# Nanobody design against a Bacteroidales Arm DNA-binding domain

The starting design was a 121-residue nanobody with no reliably predicted position on its target, an Arm DNA-binding domain-containing protein from Bacteroidales. Every structure and outcome here was computed, and none was measured.

Target sequence, possibly one domain of the protein: MATIKVKFRASSVEMKEGSLYYQVIHNRLARQVHTGYKLFPSEWDAGISEIVMDSGTEGGRRNYLLSVKTALAENLSRLRSIIAQQGCF

Starting nanobody: QVQLQESGGGLVQPGGSLRLSCAASGRTLSTYNVSWFRQAPGKEREFVAVALAISGKTFYADSVQGRFTVSRDDAKNTVYLQMNSLKPEDTAVYYCAILAIRDVPDIRQYWGQGTQVTVSS

Backbone model:
């Protein structure tokens, strides 16, 4: 059965945004699919694999982070449903 | 398999408007989140907007909020990006993208070829 997780890869350049990607694991093989969304490291909690917003996040950046969070959730739900229909033998 | 084609780009003056189209063949767009991204020369591709399939919500990058509107026309299998109050900073190649499954584990982000938008004063 394939699994999909959202992962974050920090930029090697300090203070630059890193990239969010999907990691798809099937038959012990991993594939990465870039989302195109960027986050600062402080906006990602690797321990729970979630986007974080604190009280200091400004309105425009907060709206962006909410949009990314919502888009990821909808993509994951759709992809996991398709996998369950096709790949759960 | 899935082919996305952007169109509607061109040269406009600052303050002008353009409407980009993202048309698909091979798959119906109505069930996909459709995203717009842009890439200026020498820069990384950045998020512009997304039209969500399930919720119907739309989201925008802060830099385009209030100026750009994404919409769907399911009858034409097309998603649009209406760009108003264009600025020189909006100059880029614009891409639409979807995330699709062909076969497990073949999950791919499909990109169009891009359409050039140039805002020149």
């Amino acid at each position: 059965m394939a699994t999909i997780k959202v992962k974050f890869r920090a930029s090697s350049v300090e203070m630059k945004e890193g990239s969010l990607y999907y990691q798809v694991i099937h038959n012990r093989l991993a594939r990465q699919v870039h989302t195109g969304y960027k986050l600062f490291p402080s906006e990602w909690d690797a321990g729970i694999s979630e986007i974080v917003m604190d009280s200091g996040t400004e309105g425009g950046r907060r709206n962006y982070l909410l949009s990314v969070k919502t888009a990821l959730a909808e993509n994951l739900s759709r992809l996991r449903s398709i996998i369950a229909q096709q790949g759960c033998f | 398999q899935v082919q996305l084609q952007e169109s509607g780009g061109g040269l406009v003056q600052p303050g002008g408007s353009l409407r980009l189209s993202c048309a698909a063949s091979g798959r119906t767009l109505s069930t996909y989140n459709v995203s717009w991204f842009r890439q200026a020369p020498g820069k990384e591709r950045e998020f512009v907007a997304v039209a969500l399939a399930i919720s119907g919500k739309t989201f925008y990058a802060d830099s385009v909020q209030g100026r750009f509107t994404v919409s769907r026309d399911d009858a034409k299998n097309t998603v649009y990006l209406q760009m108003n109050s264009l600025k020189p900073e909006d100059t880029a190649v614009y891409y639409c993208a979807i995330l699709a499954i062909r076969d497990v584990p073949d999950i791919r982000q499909y990109w169009g070829q891009g359409t050039q938008v140039t805002v020149s004063s």

Residues are numbered sequentially along each chain, without an antibody numbering scheme. Changes always refer to the binder, and each trial was built on and compared with the best design so far.

## Trial 1

Y32N + V104I + R108N gave a better predicted binder and was kept. The nanobody now had a defined pose. In CDR1, Asn32 hydrogen-bonded to target Arg78. In CDR3, Ile104 packed against target His26, Ile83, Gln86 and Cys88, and Asn108 hydrogen-bonded to target Arg31. Removing a positive charge near that arginine may have helped, though the three effects could not be separated.

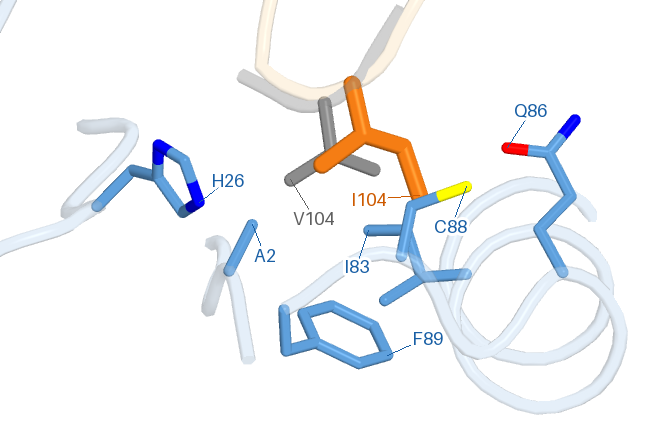
V104I, with the old side chain gray, the new one orange, and target residues including His26, Ile83 and Gln86 blue. Here and below, any dashes link polar atoms that lie close in one sampled model; the text goes by what most predictions agree on, which may be fewer bonds.

## Trial 2

T31E + S35D + I54R ranked better and was carried forward. In CDR1, Glu31 retained the backbone hydrogen bond to target Arg78, whose charge it may complement, while Asp35 added packing to the existing hydrogen bond with target Tyr37. Arg54 in CDR2 preserved the backbone bond to target Glu74 and gained a hydrogen bond to Ser77, which isoleucine's side chain cannot make.

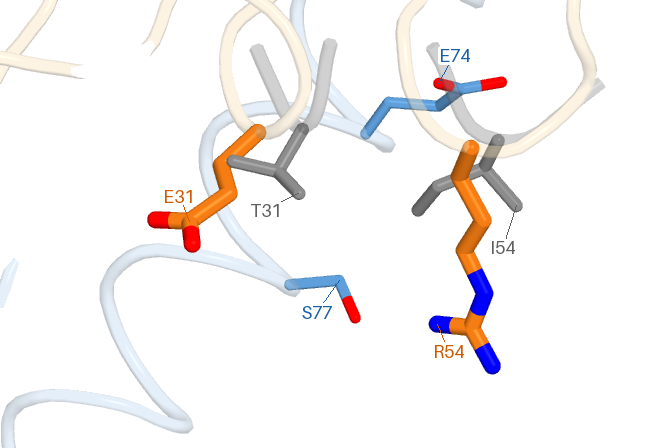
I54R and T31E with target Glu74 and Ser77.

## Trial 3

G56R + F59L + D103N was predicted to bind better and became the best design so far. In CDR2, Arg56 made no lasting contact, and Leu59 covered target Ser67 and Thr70 as phenylalanine had. Unlike the aspartate, Asn103 in CDR3 packed against and hydrogen-bonded to target Gln86, which also gained a bond to the backbone of binder Ile104. These additions plausibly outweighed binder Leu52 losing touch with target Thr70.

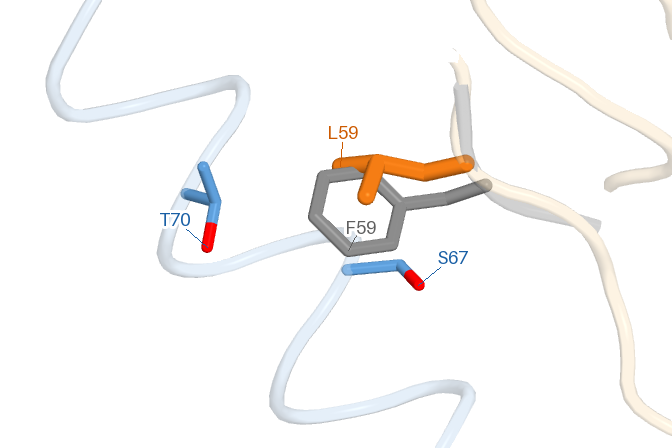
F59L beside target Ser67 and Thr70.

## Trial 4

R54Y + S55N + N103H ranked far worse, and the model could no longer place the nanobody reliably. Binder Arg54 and Ser55 had anchored CDR2 to target Glu74, with Ser55 bonding through both backbone and side chain. Asparagine may not reproduce that short hydroxyl's geometry, but the other changes also disturbed bonds to target Ser77 and Gln86.

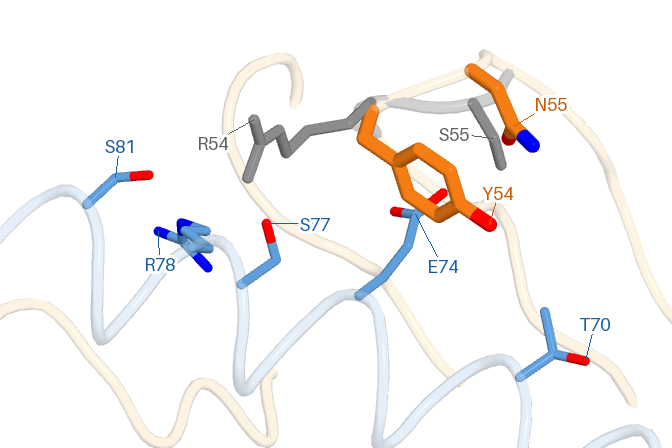
R54Y and S55N, laid onto the earlier design's pose, near target Glu74, Ser77 and Arg78.

## Trial 5

R27K + N33G + L52K made a much poorer predicted binder, with no dependable pose. Binder Arg27 had made no lasting contact. Glycine removed the CDR1 side chain that hydrogen-bonded to target Asn75, and lysine put a charge where Leu52 in CDR2 had packed against target Ala71 and Glu74. Either could have been costly.

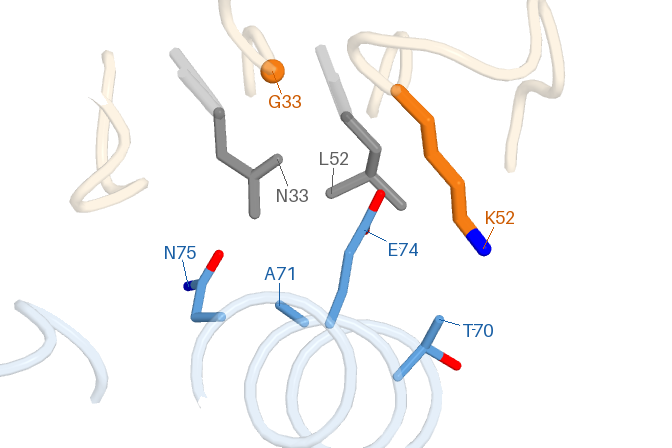
L52K and N33G with target Ala71, Glu74 and Asn75.

## Trial 6

L59V + N103R + I107R was expected to hurt greatly, and left the pose uncertain. Ile107 in CDR3 had rested on target Val24, Val33 and Leu79, with its backbone bonded to target Arg31. A hydrophobic patch beside a positive charge seems a poor home for arginine. Shortening binder Leu59 and replacing Asn103 also put helix contacts at risk.

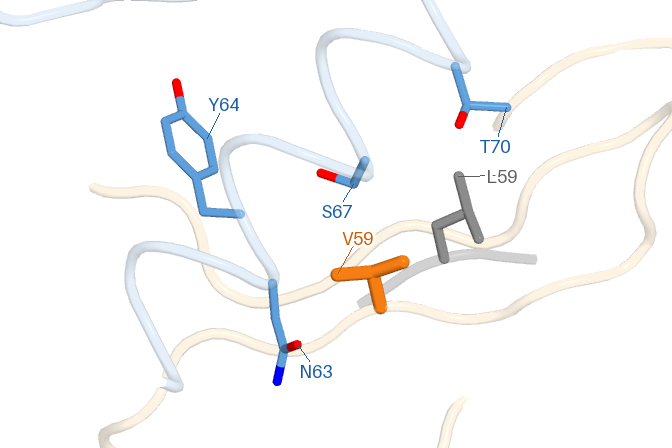
L59V near target Ser67 and Thr70.

## Trial 7

L52R + I101Y + R102K + D106G was predicted to bind far worse, with no settled placement. In CDR3, Arg102 and Asp106 had only grazed the target, whereas Ile101 had packed against target Arg78, Leu79 and Ile82. Tyrosine may have been too large there, and binder position 52 again traded leucine for a charge.

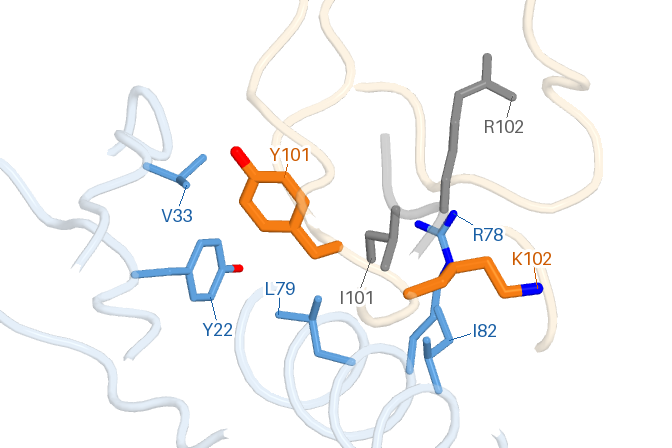
I101Y and R102K, laid onto the earlier design's pose, with target Arg78, Leu79 and Ile82.

## Trial 8

L52D + R102S + I107F ranked far worse and yielded no trustworthy pose. Aspartate placed a negative charge where binder Leu52 had met target Glu74. Phenylalanine kept binder position 107 hydrophobic, but its ring may not fit against target Val24, Val33 and Leu79.

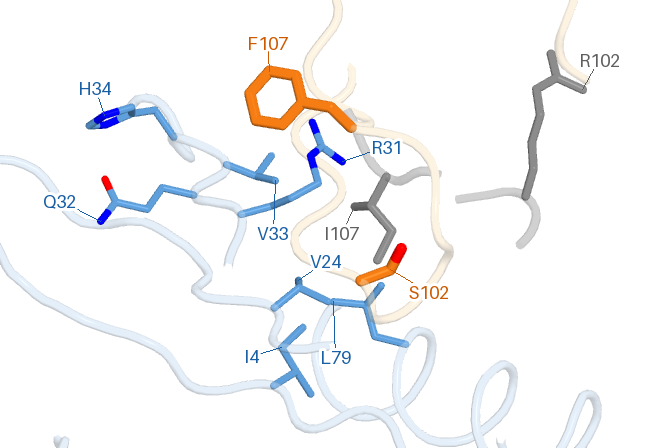
I107F and R102S, laid onto the earlier design's pose, with target Val24, Val33 and Leu79.

## Trial 9

L52Q + R54I + L99F + P105F was a far poorer predicted binder that could not be placed reliably. In CDR3, Leu99 had packed against target Tyr22 and Asn75, while Pro105 had lain on target His26 and bonded through its backbone to Arg31. Two phenylalanines may have crowded these sites, and losing proline may have loosened the loop. Both CDR2 changes also altered residues touching target Glu74.

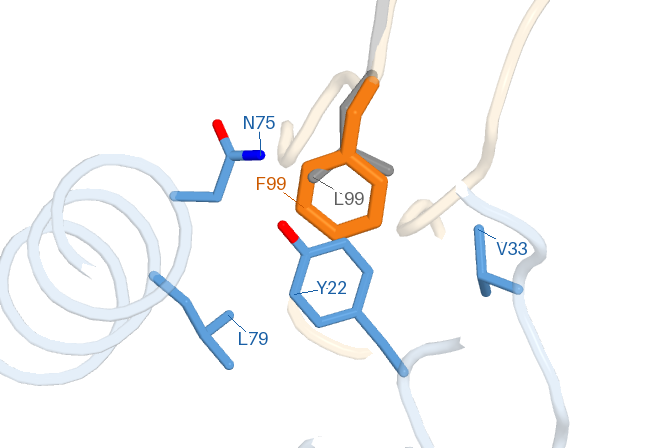
L99F among target Tyr22, Val33, Asn75 and Leu79.

## Trial 10

L99W + I101Q + N103E + I104M, all in CDR3, was expected to hurt badly, and the pose became unresolved. The original residues had met target Tyr22, His26 and the helix running from Asn75 to Gln86. Tryptophan's bulk and glutamine's polarity probably suited this largely hydrophobic surface poorly, though neither was tested alone.

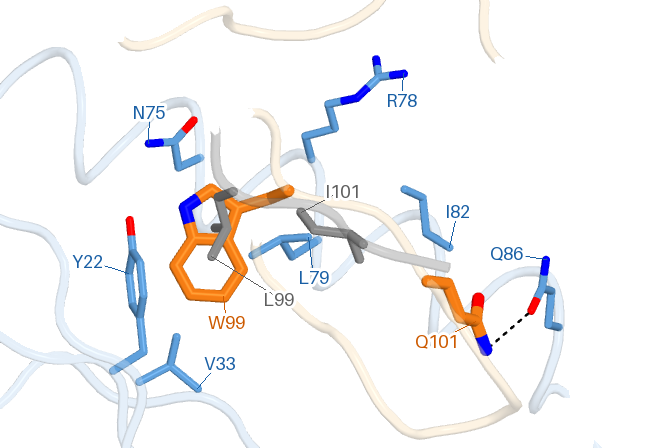
L99W and I101Q with target Tyr22, Asn75, Arg78 and Leu79.

## Trial 11

E31S + N32Y + L59Y ranked worse, although the nanobody kept a pose. Ser31 only brushed target Arg78, and Tyr32 replaced a hydrogen bond to it with packing. Tyr59 touched target Ser67 but no longer Thr70. Contacts elsewhere were both gained and lost, including the loss of binder Ile101's packing on Arg78. A looser hold on that arginine is a plausible explanation.

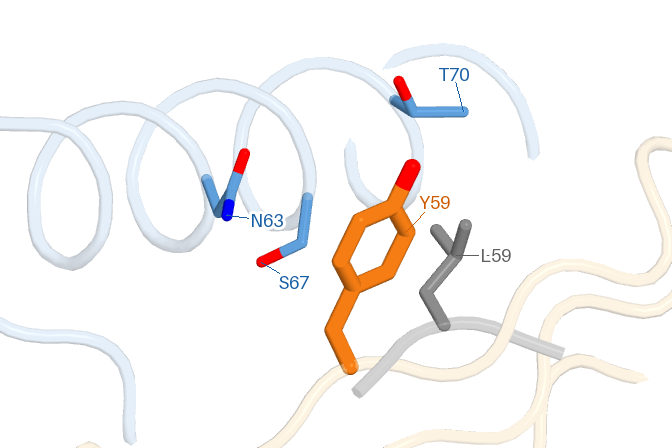
L59Y beside target Asn63, Ser67 and Thr70.

## Trial 12

With L59D + I101W + I104M, the design was predicted to bind far worse and lacked a clear pose. Aspartate replaced leucine's packing surface by target Ser67 and Thr70 with a charge. Both CDR3 replacements were hydrophobic, so shape may matter too: tryptophan is much bulkier than isoleucine, and methionine is unbranched and flexible.

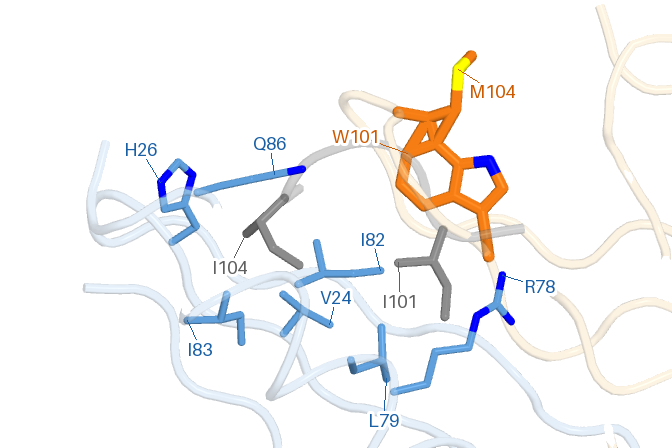
I104M and I101W, laid onto the earlier design's pose, with target His26, Leu79, Ile82 and Ile83.

## Trial 13

D35S + N108R + Q109I ranked far worse, with the pose still defined. Ser35 scarcely reached target Tyr37, and Arg108 gave up the hydrogen bond to target Arg31. Ile109 in CDR3 packed against target Val33 and Thr35 but lost glutamine's bond to the Thr35 backbone. The binder's framework Phe37 and Phe47, and its Leu59, also shed contacts. The new packing apparently could not replace three hydrogen bonds.

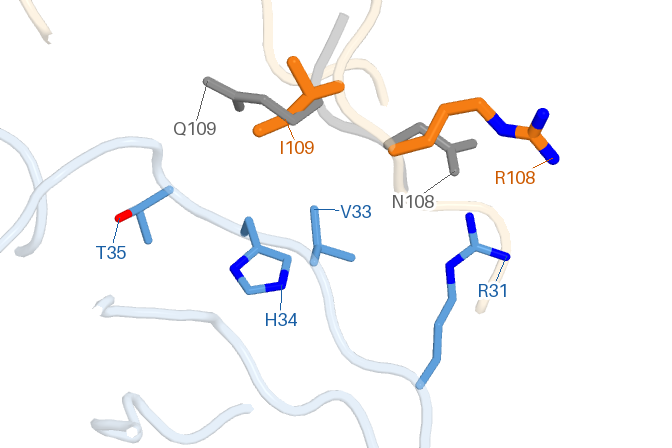
Q109I and N108R with target Arg31, Val33 and Thr35.

## Trial 14

E31F + I101N + P105T + Q109S produced a much poorer predicted binder with no reliable placement. It removed a negative charge near target Arg78, made hydrophobic Ile101 polar, replaced the proline lying on target His26, and shortened the side chain that had reached target Thr35. Any of these could have contributed.

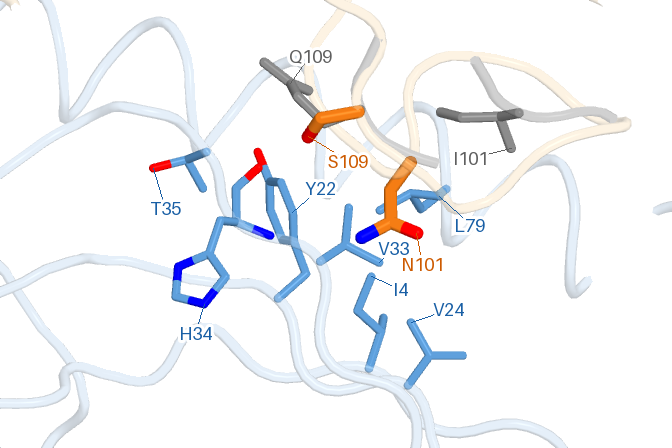
I101N and Q109S, laid onto the earlier design's pose, with target Val33, Thr35 and Leu79.

## Trial 15

T28I + V34A + A100V + I107V was predicted to bind better and was adopted. Binder positions 28, 34 and 100 made no lasting target contact before or after. Val107 lost target Val24 but kept Val33, Leu79 and the backbone bond to Arg31.

In CDR2, Ala53 gained a backbone bond to target Glu74, and Arg54 packed against Glu74 but lost Ser77 and approached the like-charged Arg78. Binder Leu99 lost its backbone bond to Arg78. These mixed contacts do not explain the gain, which may reflect altered loop shape.

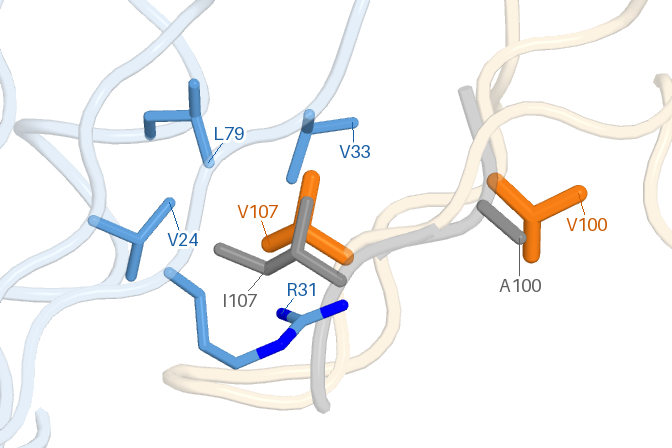
I107V and A100V with target Val24, Arg31, Val33 and Leu79.

## Trial 16

E31T + N33K + I104L ranked far worse. Thr31 kept the backbone bond to target Arg78, without the charge. Lys33 abandoned target Asn75 for Tyr37 and Ala71. Leu104 kept target Ile83 but traded His26 and Gln86 for Ala2 and Ile4. Binder Leu99 and Val107 also lost packing, suggesting that the new contacts came with a poorer overall fit.

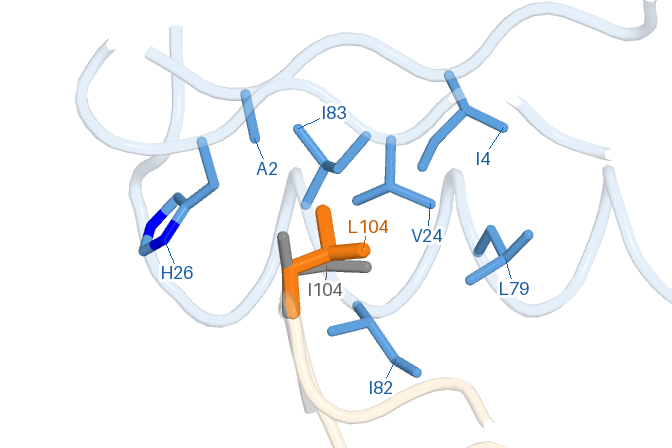
I104L among target Ala2, Ile4, His26 and Ile83.

## Trial 17

E31T + D35S + R54I, which reversed trial 2, was expected to hurt greatly. Thr31 and Ile54 retained their backbone bonds, but Ser35 lost the hydrogen bond to target Tyr37, and binder Ala53 lost its bond to target Glu74. Removing Arg54's like-charge encounter with target Arg78 did not make up for this. The reversal supported the original three changes as a group.

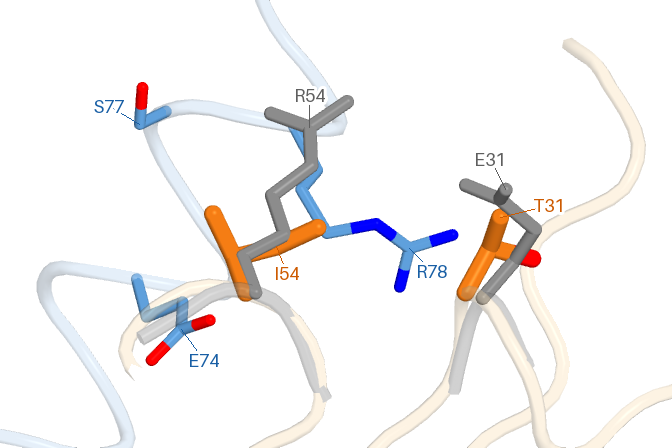
R54I and E31T with target Glu74, Ser77 and Arg78.

## Trial 18

N32T + L52N + R54F + P105V was a far poorer predicted binder, without a dependable pose. It replaced the asparagine bonded to target Arg78, two CDR2 residues packed against target Glu74, and the proline on target His26. Leu52 had again become polar, but the cause could not be isolated.

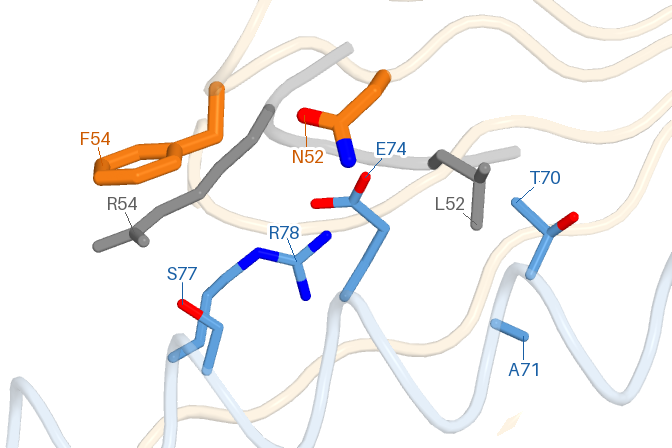
R54F and L52N with target Ala71, Glu74 and Arg78.

## What the target wants

The best design overall came from trial 15 and combined the changes of trials 1, 2, 3 and 15. It ranked far better than the start and had a confidently predicted interface.

Final nanobody: QVQLQESGGGLVQPGGSLRLSCAASGRILSENNADWFRQAPGKEREFVAVALARSRKTLYADSVQGRFTVSRDDAKNTVYLQMNSLKPEDTAVYYCAILVIRNIPDVNQYWGQGTQVTVSS

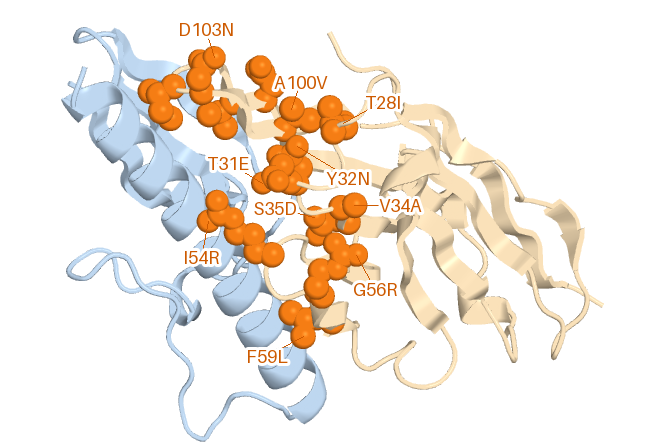
The whole final complex, with the target pale blue, the binder pale orange, and side chains that differ from the start as orange spheres.

The predictions favored a polar grip on the target's Ser67 to Gln86 helical face. Binder Glu31 and Asn32 held Arg78, Asn33 held Asn75, and Ala53, Arg54 and Ser55 converged on Glu74, with leucines at 52 and 59 packing alongside. Off the helix, binder Asp35 bonded to target Tyr37. The unchanged framework contributed too, with Phe37 and Phe47 against Tyr37 and Glu44 forming salt bridges to target Lys16 and Lys38.

In CDR3, the predictions favored compact aliphatic side chains: Leu99 against target Tyr22, Ile101 against Arg78 and Leu79, Ile104 against His26 and Ile83, and Val107 against Val33 and Leu79. Pro105 lay on target His26, while the amides of Asn108 and Gln109 bonded to target Arg31 and the Thr35 backbone.

Because changes always came in groups, these preferences remain inferences. The predictions argued against polar or charged residues at binder position 52, aromatics at 99, 101 and 107, polar residues at 101, arginine at 107 or 108, serine at 35, and replacing Pro105.